# Fitting a nanobody to a DUF2508 protein

The target is a DUF2508 domain-containing protein from an unclassified Candidatus Epulonipiscium.

Target sequence: MFLDIFKRRKEKKQSIEAQILSEEVSKVQEKLAATLCQFEDTTDHELLDYYTYYYKANEIRHTYLMRKLKEVYYK

Starting nanobody: QLQLVESGGGLVQAGGSMRLSCAASRNIDNTFMGWHRQAPGKQRELVAKILFKYITYADSVKGRFTISRDNTKNTVYLQMNSLKVEDTAVYYCAALVTPNMRKYWGQGTQVTVSS

In silico complex, binder last:
């Protein structure tokens, strides 16, 4: 009985953490996709540079969030 | 580098269906993948593109074509339904590889729609 309660609470905590991280990943993925669409639709040289740097910055955050999500899922 | 190989093209009657495949030589989980087409004497045009769960279609194919991906096989698909003679073209798989923003193309596969 008590072992089942601890197991259920641990599983719920991991599920909530994974859900929060998954939502953050989804938001960053949306930003990445929108940025590349803008990059492909734009011919202005300065805006292309802006979108390239903006994409690179958000790609770093995406990589960080994916690592954190894997750590919650596989620890 | 990245190699893209299209397959599945051929001859099909108007109203029919066809599925194109694009096999990538590397992981494409984070790669902006797409299908373009070029009819004789016309410029290459976007058909569909996909990154993660986000998809864009050209207006001319919306509702008839479906792009999808299988990341375990590093493959992107184009399901083409309700085909029209106007869909006749060479279909090319494309990838925009980040962060370098370099675009890679396959050799293309011919799709011919007969009336």
């Amino acid at each position: 009985m008590f072992l089942d309660i601890f197991k259920r609470r641990k599983e719920k905590k991991q599920s909530i953490e994974a859900q929060i991280l998954s939502e953050e990943v989804s938001k960053v993925q949306e930003k990445l996709a929108a940025t590349l669409c803008q990059f492909e639709d734009t011919t202005d040289h300065e805006l292309l540079d802006y979108y390239t740097y903006y994409y690179k910055a958000n790609e770093i955050r995406h990589t960080y969030l994916m690592r954190k999500l894997k750590e919650v899922y596989y620890k | 580098q990245l190699q893209l190989v299209e397959s599945g093209g051929g001859l099909v009657q108007a109203g029919g269906s066809m599925r194109l495949s694009c096999a990538a030589s590397r992981n494409i989980d984070n790669t902006f993948m797409g299908w373009h087409r070029q009819a004789p004497g016309k410029q290459r045009e976007l058909v569909a593109k996909i990154l993660f769960k986000y998809i864009t279609y050209a207006d001319s194919v919306k509702g008839r074509f479906t792009i999808s991906r299988d990341n375990t096989k590093n493959t992107v698909y184009l399901q083409m339904n309700s085909l029209k003679v106007e869909d006749t073209a060479v279909y090319y798989c494309a990838a925009l590889v980040t962060p370098n923003m370099r675009k890679y193309w396959g050799q293309g596969t011919q799709v011919t729609v007969s009336s």

Every structure and every effect on binding described here is a computer prediction, not a measurement.

## CDR2 and the target helix around A33

The first trial makes the change L51F in the binder's CDR2 loop (residues are numbered sequentially along each chain). L51 rests against the target's L32 and A33. For L51F, predicted binding is lower, so the starting nanobody remains the working design, the one on which the next trial builds. The variant has no reliable position on the target, but a plausible explanation is that a rigid ring fits poorly in the space leucine occupies.

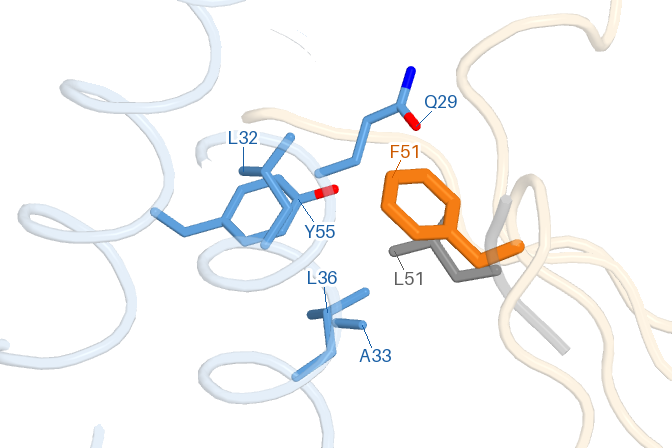
L51F beside target L32 and A33, with the old side chain in gray, the new one in orange and target residues in blue. Each close-up shows one of several predicted models, with close polar atoms joined by dashes; the text goes by what most predictions agree on, which may be fewer bonds.

L51V/Y54H/K103L alters the same leucine and two other contact residues. Binder Y54 lies over target Q29, E30 and A33 and hydrogen-bonds to the backbone of S26, while K103, in CDR3, forms a salt bridge with target E40. Per the model, binding moves downward from the working design. The new contacts are uncertain. Leucine cannot form a salt bridge, though any of the three changes could be responsible.

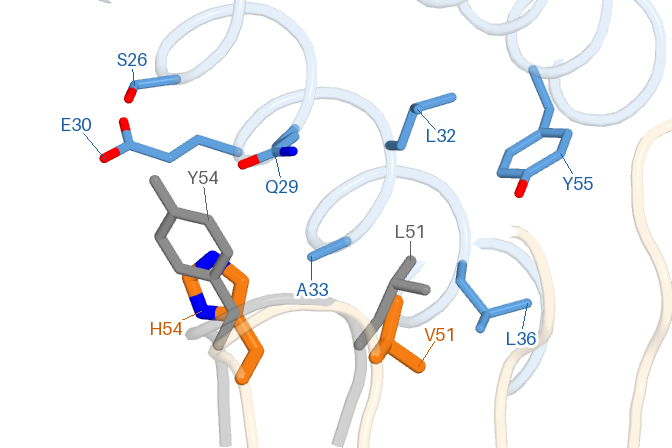
Y54H and L51V near target Q29, E30, L32 and A33.

Y54R replaces only the tyrosine that covers target Q29, E30 and A33. With this change, the binder likely ranks alongside the working design, which keeps Y54. The arginine makes a salt bridge with target E30 and touches A33 and A34, and binder F32 picks up target C37. The charge pair may roughly repay the loss of the ring and its hydrogen bond.

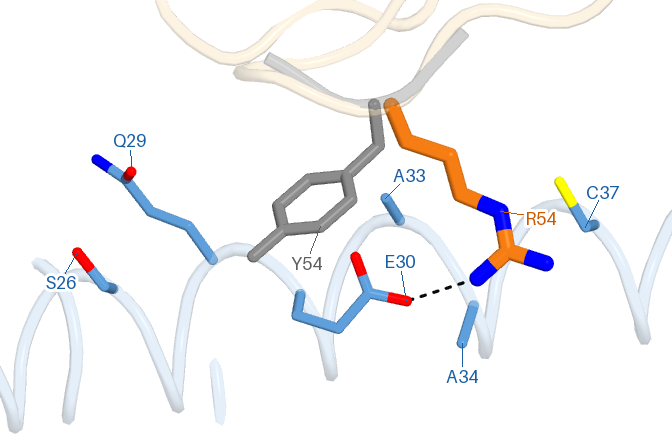
Y54R with target E30, A33 and A34.

## Where CDR2 and CDR3 meet the helical face

F52P/L96I/T98N spans both loops. Binder F52 sits against target Q29, L32 and H62, and binder L96 grazes target L36 and E40. Binder T98 touches target L36 and Y55 and hydrogen-bonds to E59. Computed binding for this combination is lower, and it is set aside. No dependable arrangement emerges. Proline both removes a ring and restricts the backbone, which may hurt, but its effect is not isolated.

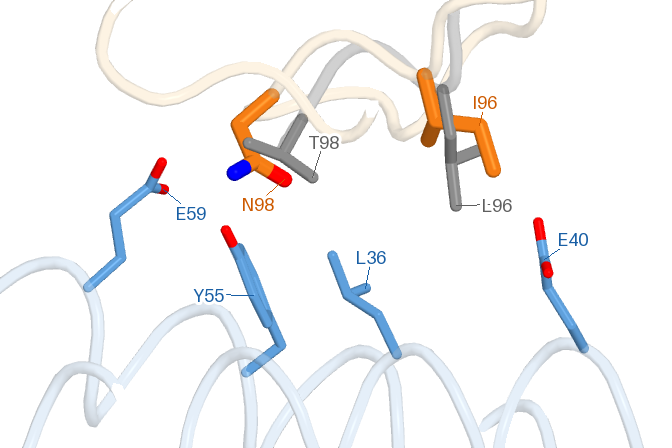
T98N and L96I near target L36, Y55 and E59, with the variant overlaid on the earlier design's pose.

P99E/M101F stays within CDR3, where P99 leans on target K56 and M101 lies among target L36, F39, T52 and Y55. Modelled binding moves upward, and both changes enter the working design. F101 meets target F39, T52, Y55 and K56, whereas E99 only brushes K56. Elsewhere, binder F32 gains target C37, binder Y54 adds a hydrogen bond to target S26, and binder T98 loses its bond to target E59. A ring among aromatic neighbors is an appealing explanation, although the two changes must share the credit.

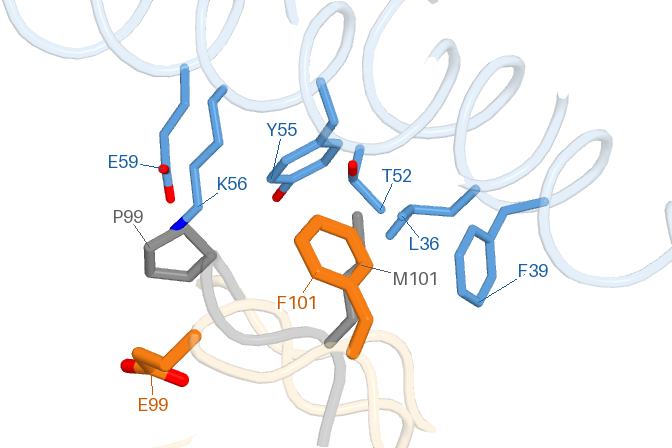
M101F and P99E with target F39, T52, Y55 and K56.

F52I puts a branched aliphatic side chain in place of the ring that touches target Q29, L32 and H62. The binder now likely ranks far below the working design. The model cannot place it with confidence, perhaps because isoleucine lacks the reach and flat face this patch favors.

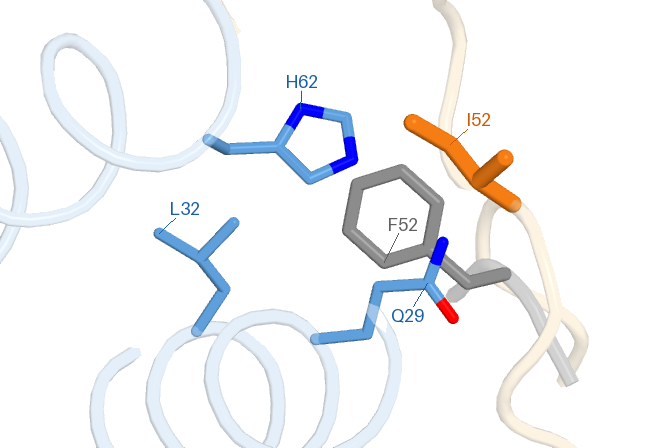
F52I beside target Q29, L32 and H62.

N30Y/Y54E/E99F changes a residue in each loop. N30, in CDR1, skims target Y55 and H62, Y54 engages target S26, Q29, E30 and A33, and E99 just reaches target K56. For this trio, expected binding is much lower. The contacts cannot be read reliably. A glutamate near target E30 could be repelled, and either new ring could also disturb its loop.

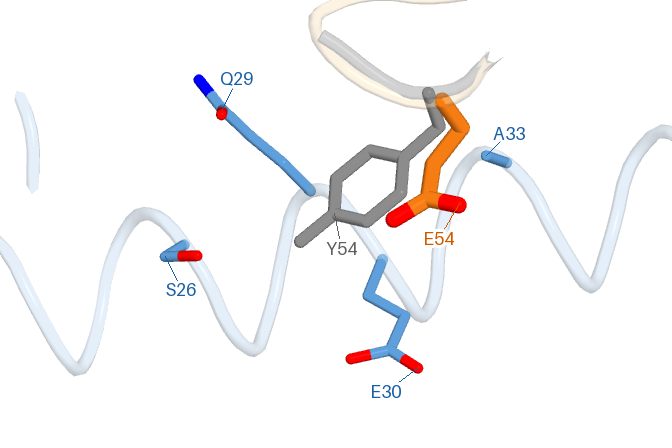
Y54E near target S26, Q29, E30 and A33, with the variant superimposed on the earlier design's pose.

## Binder positions 101 and 52

F101N puts a small amide where the ring meets target F39, T52, Y55 and K56. Per the model, binding falls sharply relative to the working design, and the variant finds no convincing placement. Asparagine is probably too short and too polar for this largely hydrophobic site.

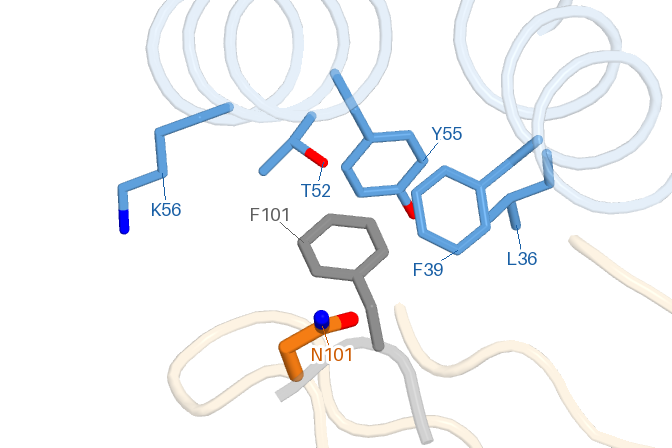
F101N among target F39, T52, Y55 and K56.

F101K offers those same target residues a long, positively charged chain. With lysine, the binder likely ranks far behind the working design. Its position is again unresolved. Length alone seems insufficient, and the charge may be costly to bury, especially near target K56.

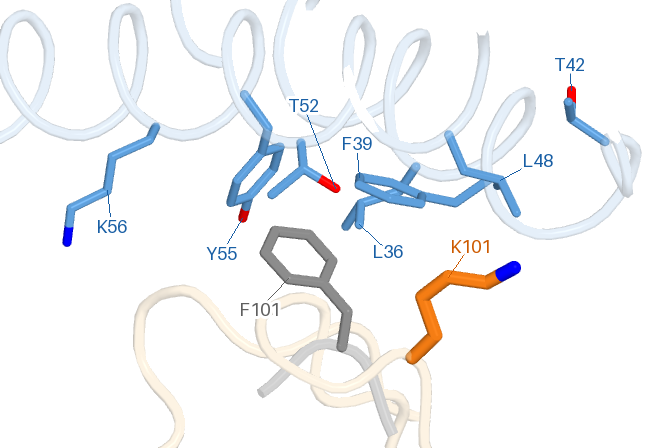
F101K with target L36, F39, T52, Y55 and K56.

F52Y/F101P adds a hydroxyl to the ring by target Q29, L32 and H62, and swaps the ring by target F39 and Y55 for proline. Predicted binding for the pair is far lower, with no trustworthy structure. The preceding trials make the loss of F101 a suspect, but this trial cannot separate the changes.

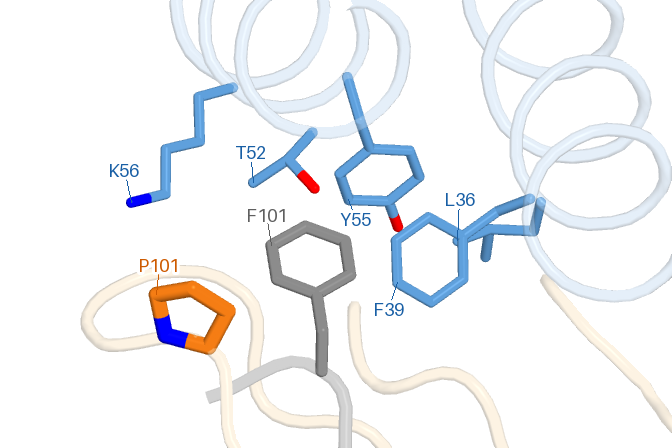
F101P near target F39, T52 and Y55.

F52Y next comes alone, at the ring facing target Q29, L32 and H62. Computed binding moves upward, and Y52 joins the working design. Tyrosine touches the same residues, so the contacts do not explain the gain, though a hydroxyl may suit these partly polar surroundings. The result also points to F101P as the damaging half of the previous pair.

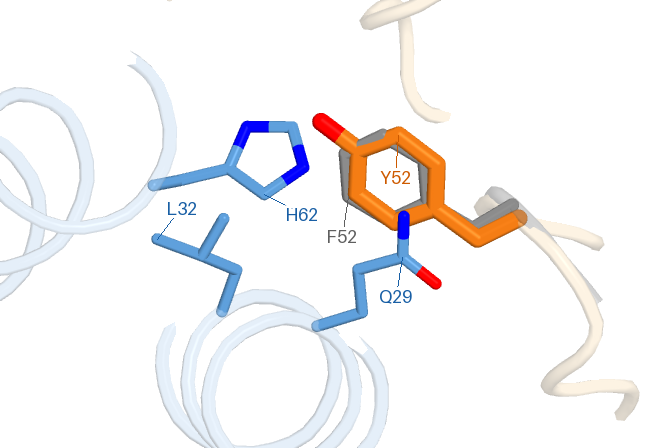
F52Y against target Q29, L32 and H62.

## CDR3 near target F39 and E40

L96Y enlarges a leucine that, in the working design, now nestles against target L36, F39 and E40. The variant likely ranks far below that design. No clear binding geometry is found, and one reading is that tyrosine's long, polar-tipped ring is hard to accommodate here.

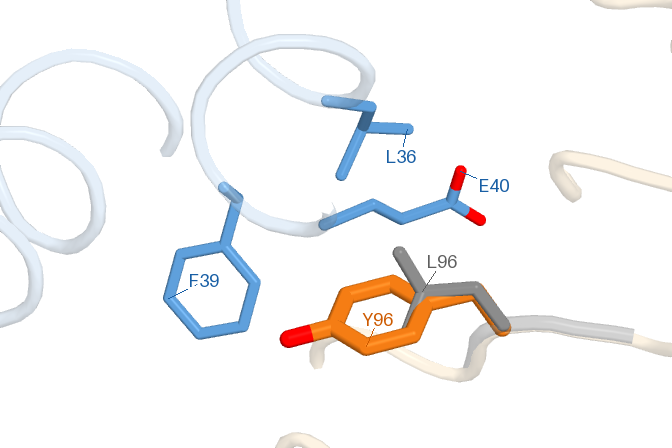
L96Y beside target L36, F39 and E40.

Y52Q/K103N substitutes amides for the ring on target Q29, L32 and H62 and for the lysine paired with target E40. For these changes, modelled binding is much lower and the contacts are unclear. Losing the aromatic surface, the positive charge or both could account for it.

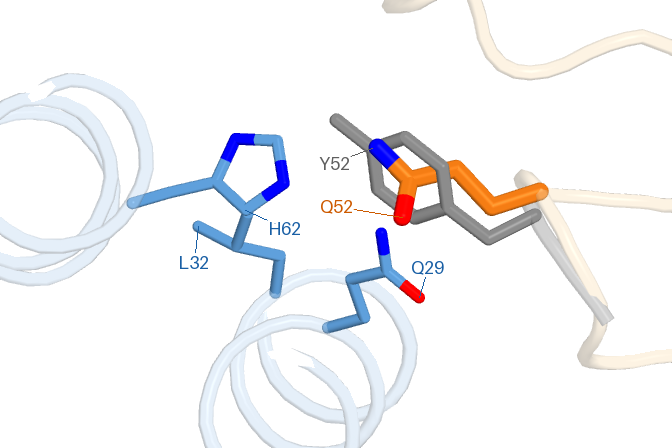
Y52Q near target Q29, L32 and H62, with the variant overlaid on the earlier design's pose.

F101L/K103R keeps a hydrophobic residue at the site by target F39, T52, Y55 and K56, and a positive one at the site by target E40. Per the model, binding drops steeply, and the working design stands. With no secure placement, the cause is open. Shape may matter as much as chemical class at one or both positions.

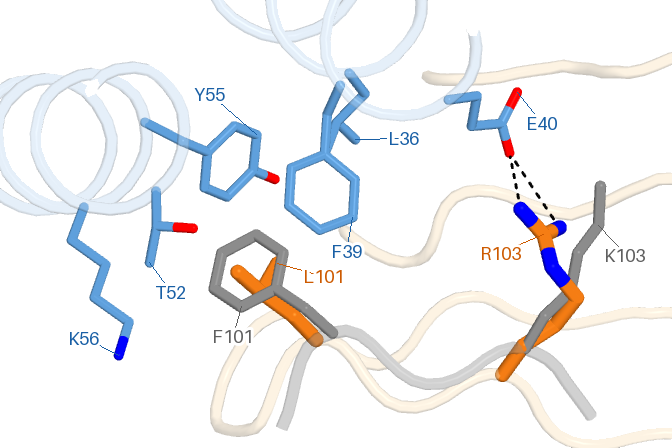
F101L and K103R with target F39, E40 and Y55.

## Along the target helix from Q29 to E40

Y54V trims the tyrosine that covers target Q29, E30 and A33 and bonds to the backbone of S26. With valine, the binder likely ranks above the working design, and the change is kept. V54 still touches target Q29, E30 and A33, and binder F101 gains target L36. Neither binder position 54 nor its neighbor K53 now bonds to target S26, which suggests that compact packing matters more than those bonds.

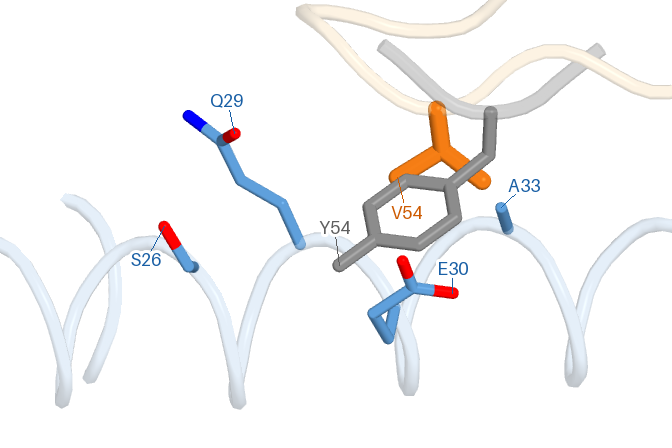
Y54V with target S26, Q29, E30 and A33.

F32R/K49R/K53S changes a CDR1 ring lying on target L36, C37 and E40, a lysine paired with target E40, and a lysine that hardly reaches target Q29. Predicted binding is higher, and all three changes carry forward. Binder R32 keeps contact with target L36 and forms a salt bridge with E40, while binder R49 only grazes target C37 and E40. Binder S53 hydrogen-bonds to target Q29, including through the backbone, and binder L96 loses target F39 and E40. The relocated salt bridge and new hydrogen bonds may both help, but neither is tested alone.

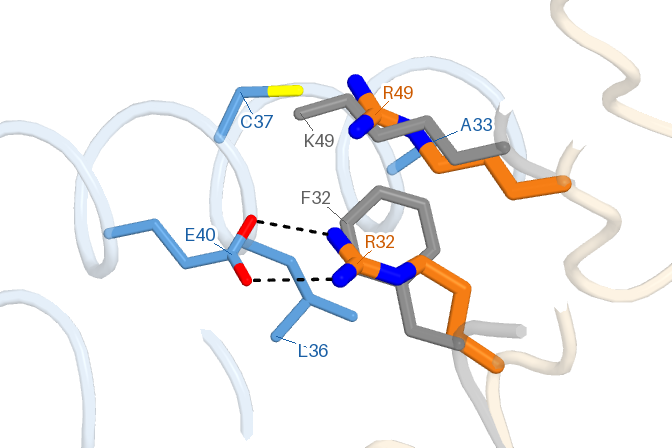
F32R and K49R near target L36, C37 and E40.

V54N puts a polar residue of similar size where valine touches target Q29, E30 and A33. Modelled binding moves downward, so V54 stays. Asparagine retains target E30 and A33 but loses Q29. Binder S53 also loses its bonds to Q29, and binder Y52 loses a hydrogen bond it has by now formed with target E59. A new salt bridge from binder R49 to target E40 apparently does not compensate. Valine may help hold CDR2 where its neighbors can make their bonds.

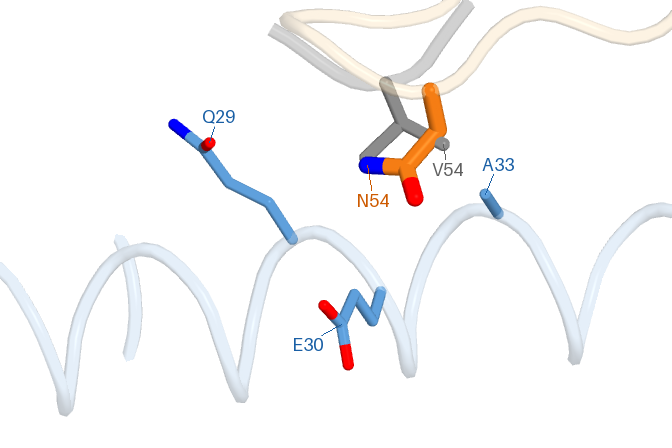
V54N beside target Q29, E30 and A33.

## Around target Y55 and E59

L96W/T98Y brings large rings to two positions that touch target L36, with T98 also meeting target Y55. The variant likely ranks below the working design and is not kept. W96 still contacts target L36, while Y98 leaves it and lies against target Y55, K56 and E59. The smaller pair may fit around L36 more comfortably, though the contacts give no firm answer.

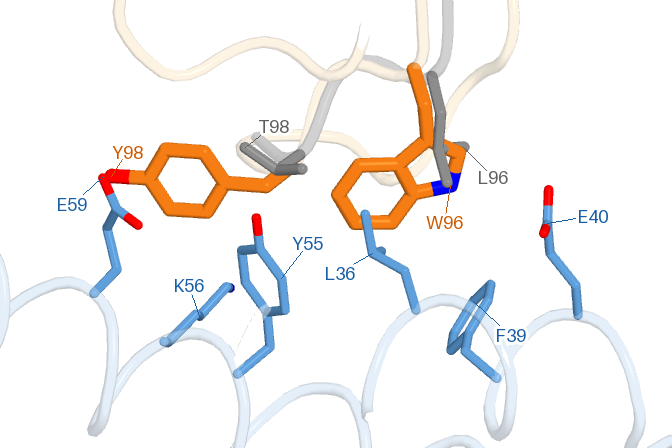
T98Y and L96W with target L36, Y55, K56 and E59.

N30M replaces a CDR1 asparagine in only glancing contact with target Y55 and E59. For N30M, computed binding is far lower, and N30 stays. Methionine makes no lasting contact, yet the interface shifts. Binder R32 loses its salt bridge with target E40, binder L51 moves from target L32 to L36, and binder Y52 switches its hydrogen bond from target E59 to Y55. The asparagine may therefore matter indirectly, by shaping its loop.

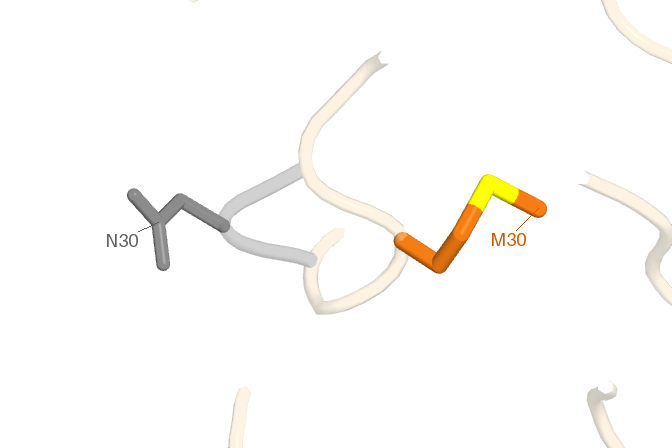
N30M, with the old binder superimposed on the new pose.

## The interface as a whole

The best design carries F32R/K49R/F52Y/K53S/Y54V/P99E/M101F. It is predicted to bind far better than the starting nanobody, and its interface is modelled with confidence.

Final sequence: QLQLVESGGGLVQAGGSMRLSCAASRNIDNTRMGWHRQAPGKQRELVARILYSVITYADSVKGRFTISRDNTKNTVYLQMNSLKVEDTAVYYCAALVTENFRKYWGQGTQVTVSS

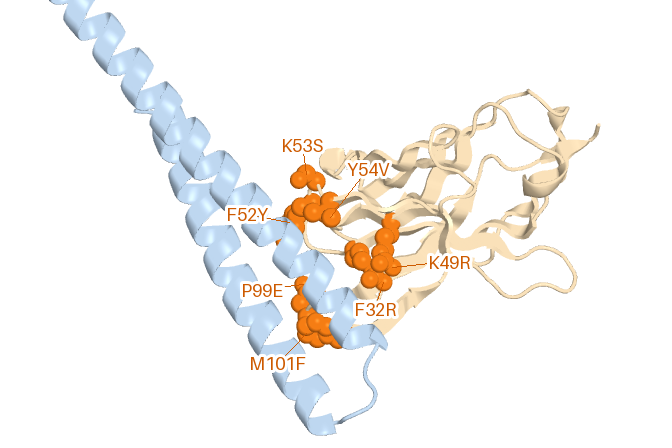
The final complex, with the target in pale blue, the binder in pale orange and side chains that differ from the start as orange spheres.

The predictions favor aromatic anchors at binder positions 101 and 52. Phenylalanine at 101 covers target L36, F39, T52 and Y55. Tyrosine at 52 lies against target Q29, L32 and H62 and hydrogen-bonds to E59. Around them, moderate or small side chains fare best: L51 on target L32 and A33, V54 on target Q29, E30 and A33, and L96 and T98 on target L36. The favored design also gives target E40 positive partners in binder R32 and K103, and target Q29 a hydrogen-bonding partner in binder S53.

On the binder, the predictions argue against asparagine, lysine or proline at 101, losing the ring at 52, adding rings at 51 or 96, and asparagine at 54. They also favor keeping N30, even though it scarcely meets the target.